Q: The target is the bacterial arsenate-mycothiol transferase ArsC2: MSENKKRVLILCTGNSCRSQMAEVIWNDLGEGRWEAFSAGSDPSGYVHPMAIELLKEFELPTEGLTSKSITEFDGQEFDLVVTVCDNAKTACPVFPGASRVLHWPFEDPNDAEGSDEDKMKVFRSVADLIRGRIGAYLAKLKDDDCV

The starting design is a 94-residue minibinder: QNFKYLKKVLERFLELIKSGGNKSSSFVRGFKDEDFLKIIQFFAERNFNVEGEYDKEKRKFEIIVFDGDREYEITGRYEEEDPDLYKIEIERIR

The two are predicted to dock like this:
């Protein structure tokens, strides 16, 4: 008997920070009802070490995370597409054919300056905002679907 | 071509949002499925939070644009009597 998991694709430019953290957090908060994926329009080729550190701090899995192109998902169907980039510097990617879309801009923590401690504070702040936004969205869905 | 005219409609909707207005509508011809994502991108490029859904079979969409505490709903559908005439509306809902 197969379970009908909803599939969400989370996009940003580099797929190194925001969308990686969002993917892992969504899989956790989705409690088996969601399968989350992430990609970039211009993938950096790496997952940022501070994003990995924060996910471990949240006690979330980090194995197998990769920075990858949106084109790896060509022809696939998703129930939801979420973009998390801040368009002040570059346009957020589009997934052709998407019919349900959320755009939640977050600051790119990779742009943070200062010491490693200063940068980690920005990464933590952004991760907390992402977690809060996903949590609020999923809580709203439970209310709408609880009948 | 179609997007150039659609963009002018969206610019008027943006002005309505900035002025705190309540409602407006416009018509366009030849709405295409990909125009839904172009509307999303128009507001996303201007750093609004945006949420939207498009029914491809009925060629209807609903988009919510968040401006602080205010929420604007943008809807689109073809007119029953003219299958080429697509009505796009914006309404403040919060």
């Amino acid at each position: 008997m197969s379970e009908n998991k909803k599939r969400v694709l989370i996009l940003c430019t580099g797929n190194s920070c925001r969308s990686q953290m969002a993917e892992v957090i969504w899989n956790d908060l989705g409690e088996g009802r969601w399968e989350a994926f992430s990609a970039g329009s211009d993938p950096s080729g790496y997952v940022h070490p501070m994003a990995i550190e924060l996910l471990k701090e949240f006690e979330l899995p980090t194995e197998g995370l990769t920075s990858k192109s949106i084109t790896e998902f060509d022809g696939q169907e998703f129930d939801l597409v979420v973009t998390v980039c801040d368009n002040a510097k570059t346009a957020c990617p589009v997934f052709p054919g998407a019919s349900r879309v959320l755009h939640w801009p977050f600051e790119d923590p990779n742009d943070a300056e200062g010491s490693d401690e200063d940068k980690m504070k920005v990464f933590r702040s952004v991760a907390d905002l992402i977690r809060g936004r996903i949590g609020a969205y999923l809580a709203k869905l439970k209310d709408d679907d609880c009948v | 071509q179609n997007f150039k005219y659609l963009k002018k409609v969206l610019e008027r909707f943006l002005e309505l949002i900035k002025s705190g207005g309540n409602k407006s509508s416009s018509f366009v011809r030849g709405f295409k499925d990909e125009d839904f994502l172009k509307i999303i991108q128009f507001f996303a490029e201007r750093n609004f939070n945006v949420e939207g859904e498009y029914d491809k079979e009925k060629r209807k969409f609903e988009i919510i644009v968040f401006d602080g505490d205010r929420e604007y709903e943008i809807t689109g559908r073809y007119e029953e009597e003219d299958p080429d005439l697509y009505k796009i509306e914006i309404e403040r809902i919060r």

Where does it sit?

A: Along a target strand and the neighboring loops. The binder's second strand pairs backbone to backbone with the target, Val50, Gly52 and Tyr54 meeting target His103, Val101 and Ser99 respectively. Its second helix lies against the target's loop residues from Asn87 to Ser99. These structures and all effects on binding are computed, with nothing measured in a lab. Each variant is compared with the template, the best design up to that point.

Q: Binder Ala44 rests against target His103, and its backbone hydrogen-bonds to target Asn87. Should I worry that A44V might wreck binding?

A: Yes, binding is predicted to be far worse, and the variant cannot be placed reliably on the target. Valine's branched side chain probably needs more room than this face of the helix has.

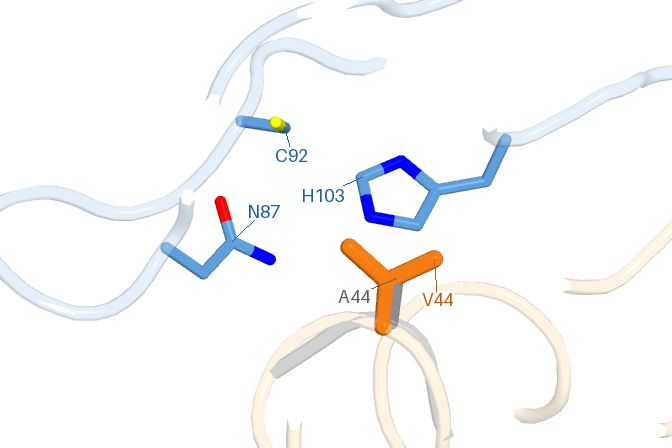
A44V is laid onto the earlier design's pose, with the old side chain gray, the new one orange, and target Asn87, Cys92 and His103 blue. Only one of the repeated predictions is pictured each time, with dashes for its possible hydrogen bonds; the text goes by what most predictions agree on, which may be fewer bonds.

Q: Binder Asn49, in the loop before the second strand, only grazes target His103, Trp104, Pro105 and Arg133. Quick check on N49Y: gain, loss, or wash?

A: A predicted wash. Tyrosine lies against target Trp104, Pro105 and Arg133 and hydrogen-bonds to the Pro105 backbone, while binder Leu37 loses target Ala98. Extra contacts need not make a better design, and Asn49 stays.

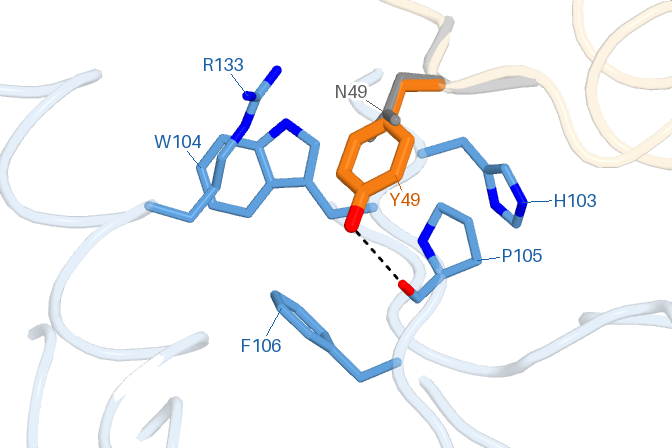
N49Y is shown with target His103, Trp104, Pro105 and Arg133.

Q: Binder Gln41, in the second helix, hydrogen-bonds to the backbone of target Cys92. Does the Q41M variant bind more tightly than the template?

A: No, modelled binding is weaker, and no dependable pose emerges. Methionine is similar in length but lacks the amide, so losing that hydrogen bond is a likely cause.

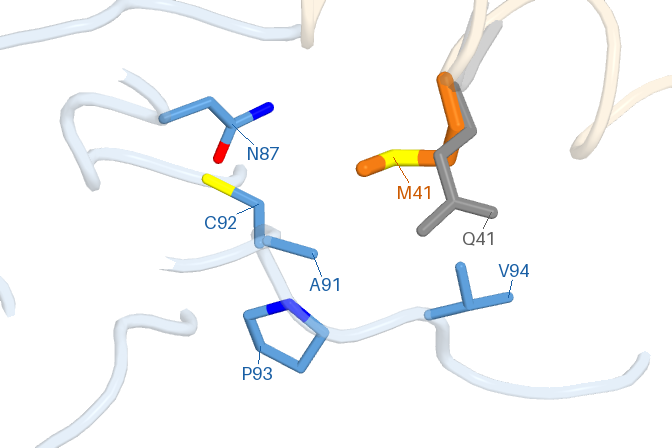
Q41M is laid onto the earlier design's pose beside target Ala91, Cys92 and Val94.

Q: A helical turn along, binder Glu45 just brushes target Asn87. I'm worried E45N might hurt. Should I be?

A: No, it is expected to enhance binding, and E45N enters the template. Asn45 sits against target Ala91 and hydrogen-bonds to the Cys92 backbone. Binder Ala44 also gains contact with Cys92, though binder Leu37 loses target Val94. A short, neutral amide seems well suited to this loop's exposed backbone.

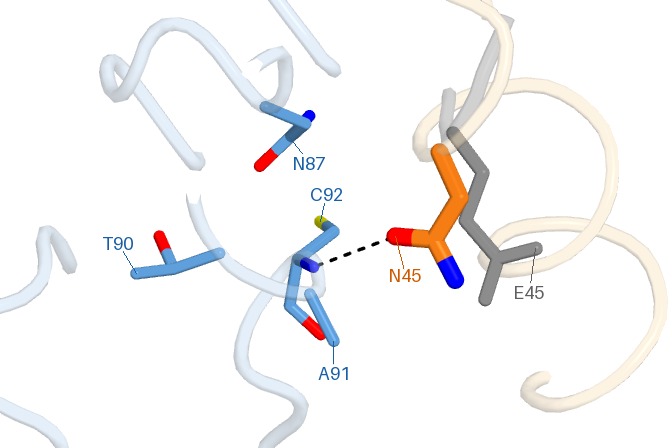
E45N is shown with target Asn87, Thr90, Ala91 and Cys92.

Q: Then N45M replaces the asparagine touching target Ala91 and Cys92. Gain, loss, or wash?

A: A computed loss, so Asn45 stays. Methionine only skims target Asn87. Binder Leu37 recovers target Val94, but binder Ala44 parts from Cys92. A hydrophobic chain apparently cannot stand in for the amide's hydrogen bond.

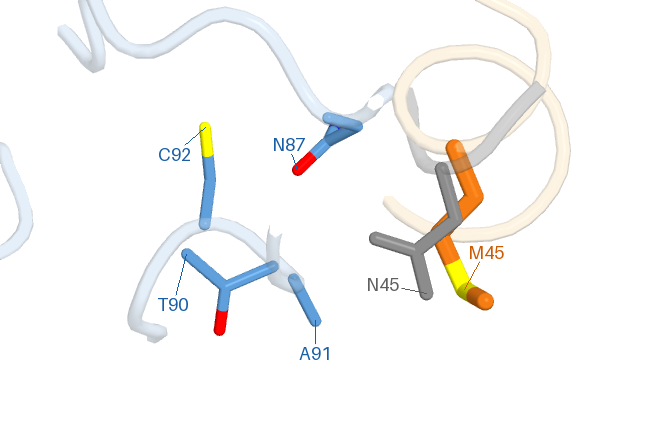
N45M is shown with target Asn87, Thr90, Ala91 and Cys92.

Q: Binder Gly52 pairs with the backbone of target Val101. Does G52E give tighter binding?

A: No, predicted binding is far weaker, with no trustworthy placement of the binder. Having no side chain probably lets glycine bring the strands close, whereas glutamate would force bulk and charge between the proteins.

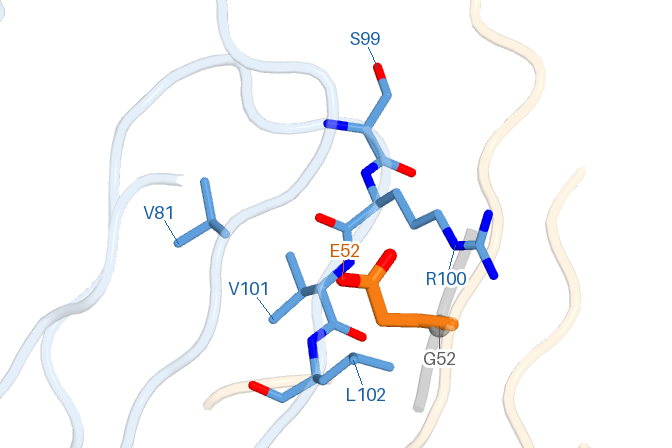
G52E is laid onto the earlier design's pose near target Arg100, Val101 and Leu102.

Q: Binder Lys8, in the first helix, has no lasting contact with the target. Is the charge reversal K8E cause for worry?

A: No, binding is predicted to improve, and K8E joins E45N in the template. Glu8 has no lasting target contact either, so the contacts don't explain the gain. An effect on overall charge or on the binder's own fold is possible.

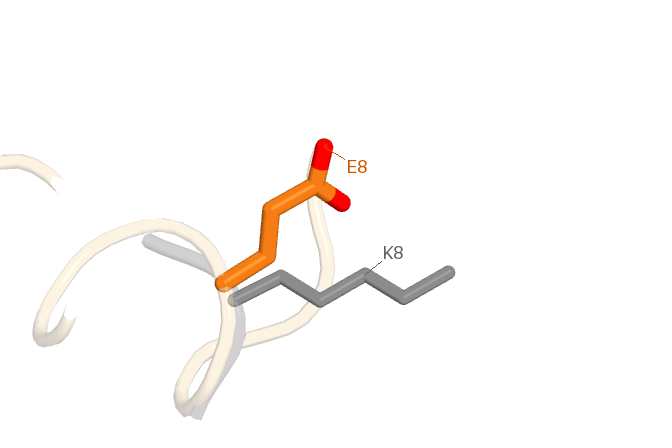
K8E is shown with no target residue close enough to draw.

Q: Binder Phe48, in the loop, lightly touches target His103 and Pro105. Is F48Y a gain, a loss, or a wash?

A: A wash in the predictions, so Phe48 remains. Tyrosine touches the same residues just as lightly, and its added hydroxyl seems to find no partner on the target.

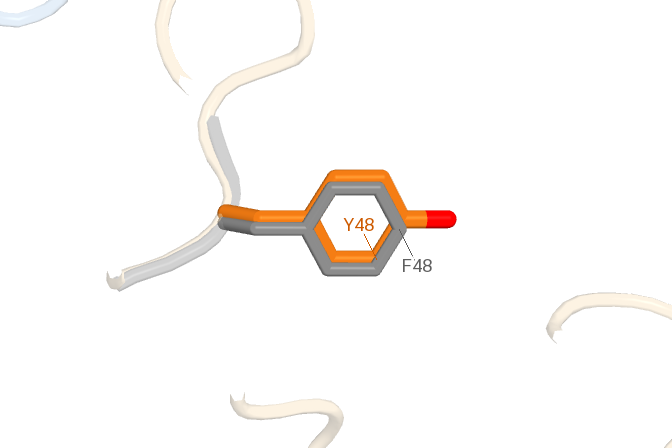
F48Y is shown with no target residue in drawing range.

Q: Binder Val50 pairs with the backbone of target His103. Does the V50I variant hold the target more tightly?

A: Yes, it is modelled to bind more tightly, and V50I is carried forward. Isoleucine keeps the backbone hydrogen bond and also nestles against His103. Its extra carbon plausibly fills a small gap while preserving the branched shape that suits a strand.

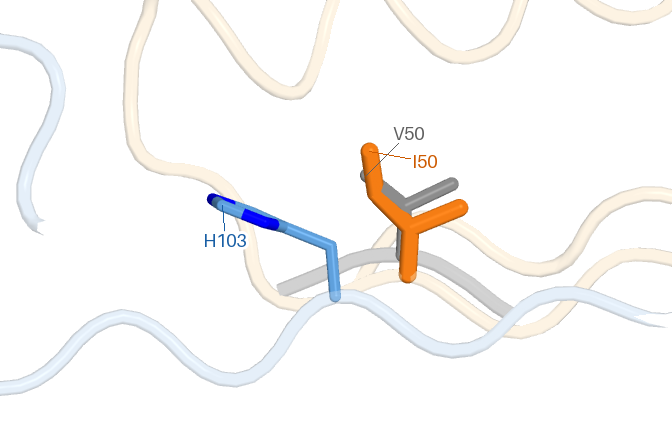
V50I is shown with target His103.

Q: In this template, binder Asn49 leans on target Pro105 and hydrogen-bonds to Arg133. Should I fear that N49D spoils binding?

A: No, it is predicted to leave binding about the same, and it is not adopted. Aspartate forms a salt bridge with target Arg133 but gives up the Pro105 contact, and the two changes may offset each other.

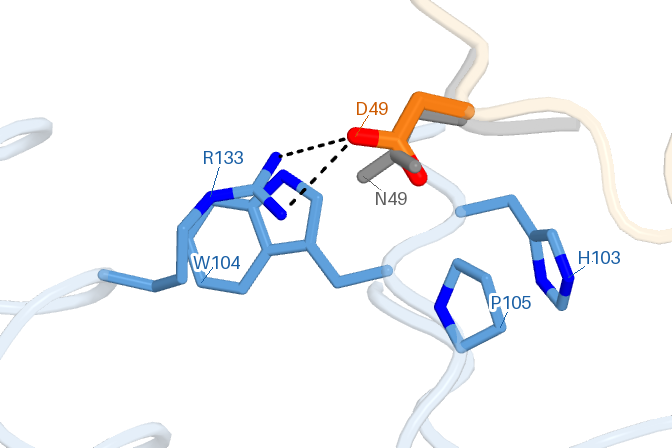
N49D is shown with target His103, Trp104, Pro105 and Arg133.

Q: Binder Arg46 is in the second helix but makes no consistent target contact. Quick check on R46E: gain, loss, or wash?

A: A computed wash, so Arg46 stays. Glutamate doesn't engage the target either. Binder Asn47 gains packing against target Asn87 while binder Asn49 loses it against target Pro105, which may be an even trade.

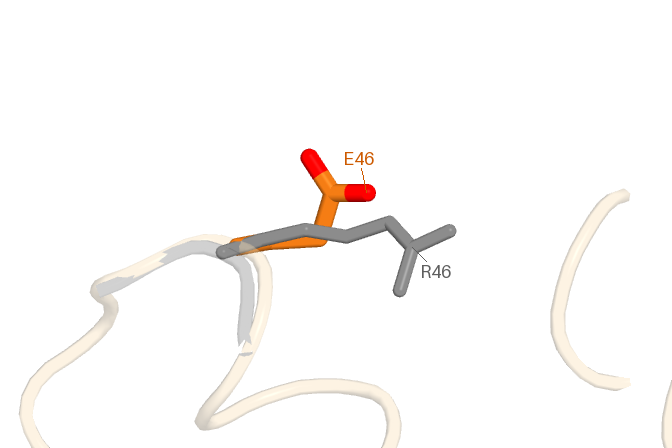
R46E is shown with no target residue near enough to include.

Q: Back at binder Gly52, the backbone partner of target Val101, does G52W bind more tightly than the template?

A: No, it is expected to bind far more weakly. The binder takes a different pose, with tryptophan against target Pro93, Val101, Leu102 and His103, and its backbone paired with His103 instead of Val101. Both a charged and an aromatic replacement fare badly, which suggests that the original pairing lacks room for them.

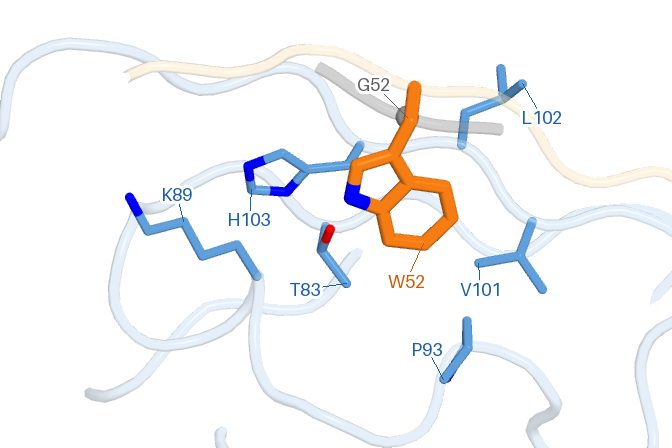
G52W is shown with the old binder laid onto the new pose, near target Pro93, Val101, Leu102 and His103.

Q: Binder Leu37, in the second helix, rests on target Pro96. I'm worried about L37K. Should I be?

A: Yes, predicted binding worsens sharply. Lysine contacts target Val94 instead, binder Phe36 loses target Ser99, and binder Asn49 loses target Pro105. The stretch around Pro96 is largely nonpolar, so it probably suits leucine much better than a charged side chain.

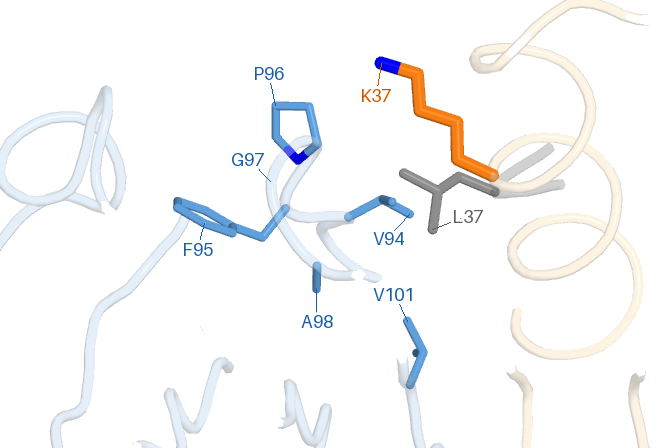
L37K is shown with target Val94, Phe95, Pro96 and Ala98.

Q: Binder Glu51, in the pairing strand, lies against target Leu102. What about E51F: gain, loss, or wash?

A: A large predicted loss. The pose changes, and phenylalanine ends up against target Trp104, Pro105 and Arg133. The ring may favor that patch at the expense of the original alignment, or glutamate's charge may help position the strand.

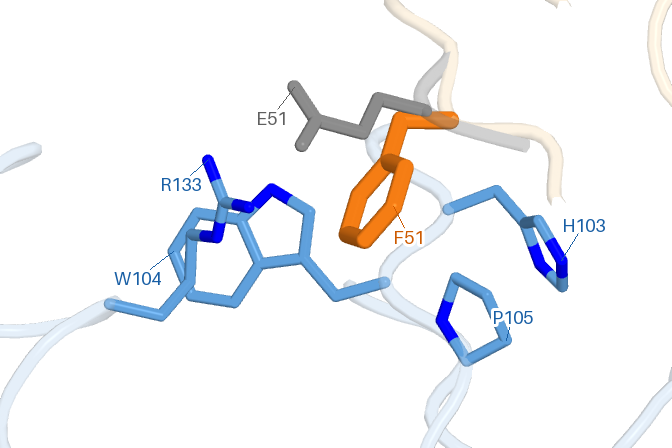
E51F is shown with the old binder laid onto the new pose, near target Trp104, Pro105 and Arg133.

Q: Binder Ser26, in the first strand, has no regular contact with the target. Does S26A tighten binding?

A: No, modelled binding is essentially unchanged, and Ser26 is kept. Alanine also makes no regular contact, so the position probably matters little to the interface, although binder Asn49 slips off target Pro105.

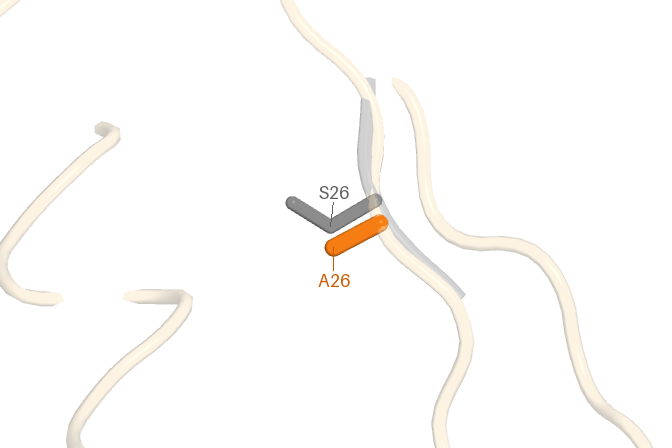
S26A is shown with no target residue close enough to appear.

Q: Binder Asn45 still touches target Ala91 and bonds to the Cys92 backbone. Should I worry about N45E, which restores the starting residue?

A: Yes, binding is predicted to worsen. Glutamate only grazes target Asn87 and Ala91, and Cys92 also loses its hydrogen bond from binder Gln41 and its contact with binder Ala44. A carboxylate cannot donate a hydrogen bond as an amide can, which may loosen this part of the helix from the loop.

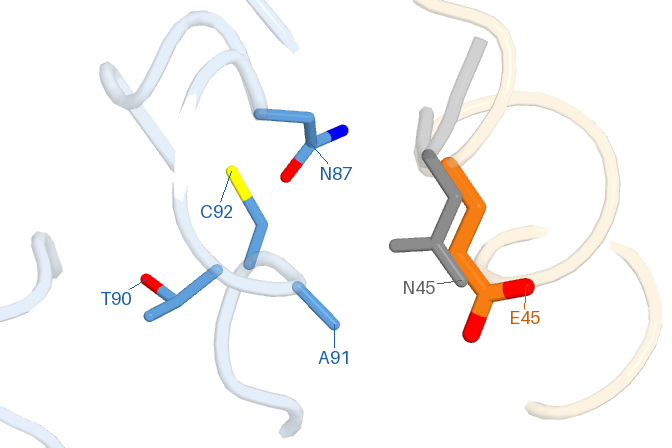
N45E is shown with target Asn87, Thr90, Ala91 and Cys92.

Q: And N45I, replacing that same partner of target Ala91 and Cys92: gain, loss, or wash?

A: A loss, as computed. Isoleucine scarcely reaches target Asn87, binder Gln41 comes away from target Val94, and binder Ala44 from Cys92. Methionine, glutamate and isoleucine all fall short here, pointing to a need for asparagine's compact hydrogen-bond donor.

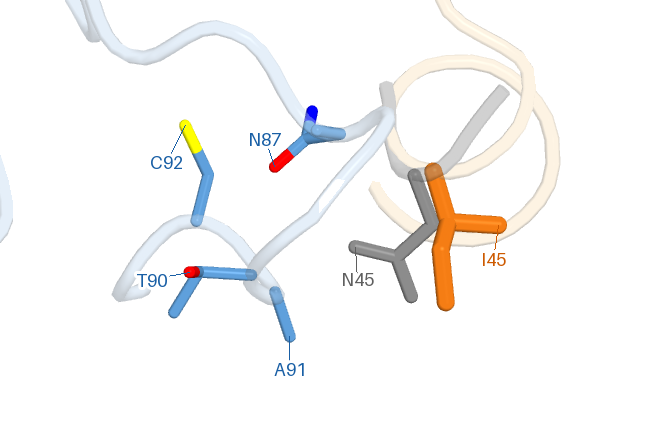
N45I is shown with target Asn87, Thr90, Ala91 and Cys92.

Q: Binder Asn49 contacts target Pro105 and hydrogen-bonds to Arg133. Does the N49M variant bind more tightly?

A: No, predicted binding is about the same, and the template stands. Methionine lies against target Trp104 and Arg133 without the hydrogen bond. Like tyrosine and aspartate, it appears to exchange one set of contacts for another of similar worth.

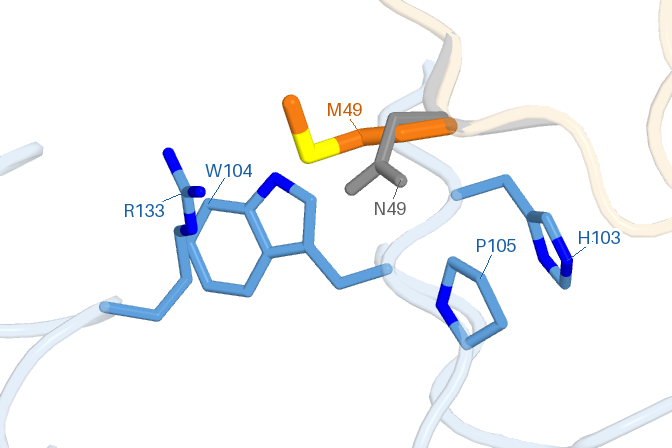
N49M is shown with target His103, Trp104, Pro105 and Arg133.

Q: Which design comes out best overall?

A: The one carrying K8E, E45N and V50I. It is predicted to bind far better than the start, and its interface is modelled with confidence. Its sequence is: QNFKYLKEVLERFLELIKSGGNKSSSFVRGFKDEDFLKIIQFFANRNFNIEGEYDKEKRKFEIIVFDGDREYEITGRYEEEDPDLYKIEIERIR

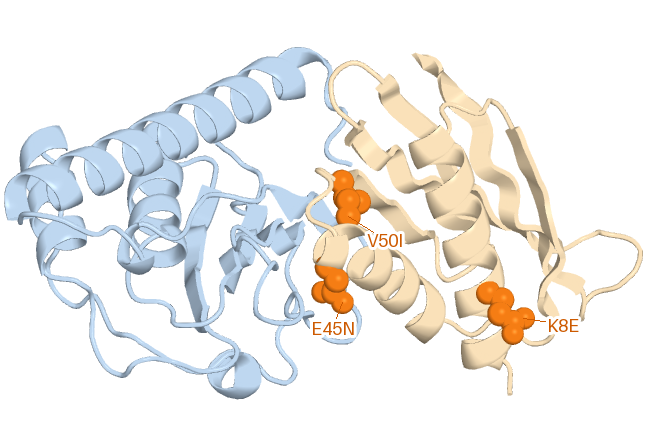
The whole final complex is shown with the target pale blue, the binder pale orange, and the side chains changed by K8E, E45N and V50I as orange spheres.

Q: So what does this target want from a binder?

A: The predictions favor a closely paired strand, with binder Ile50, Gly52 and Tyr54 bonding to the backbone of target His103, Val101 and Ser99. They prefer isoleucine to valine at 50, where it adds packing on His103, along with glycine at 52 and glutamate at 51, beside target Leu102.

On the helix, they favor nonpolar Leu37 against target Pro96, small Ala44 against target Cys92 and His103, and the amides Gln41 and Asn45 bonding to the Cys92 backbone. Binder Phe36 contacts target Ser99, and binder Asn47 bonds to target Asp86 and Asn87, but neither is varied, nor is Tyr54. Away from the interface, binder Glu8 is favored over lysine for unclear reasons, while the mutations at 26, 46, 48 and 49 make little difference.

The predictions argue against added bulk at binder positions 44 and 52, lysine at 37, phenylalanine at 51, and giving up the amide at either 41 or 45.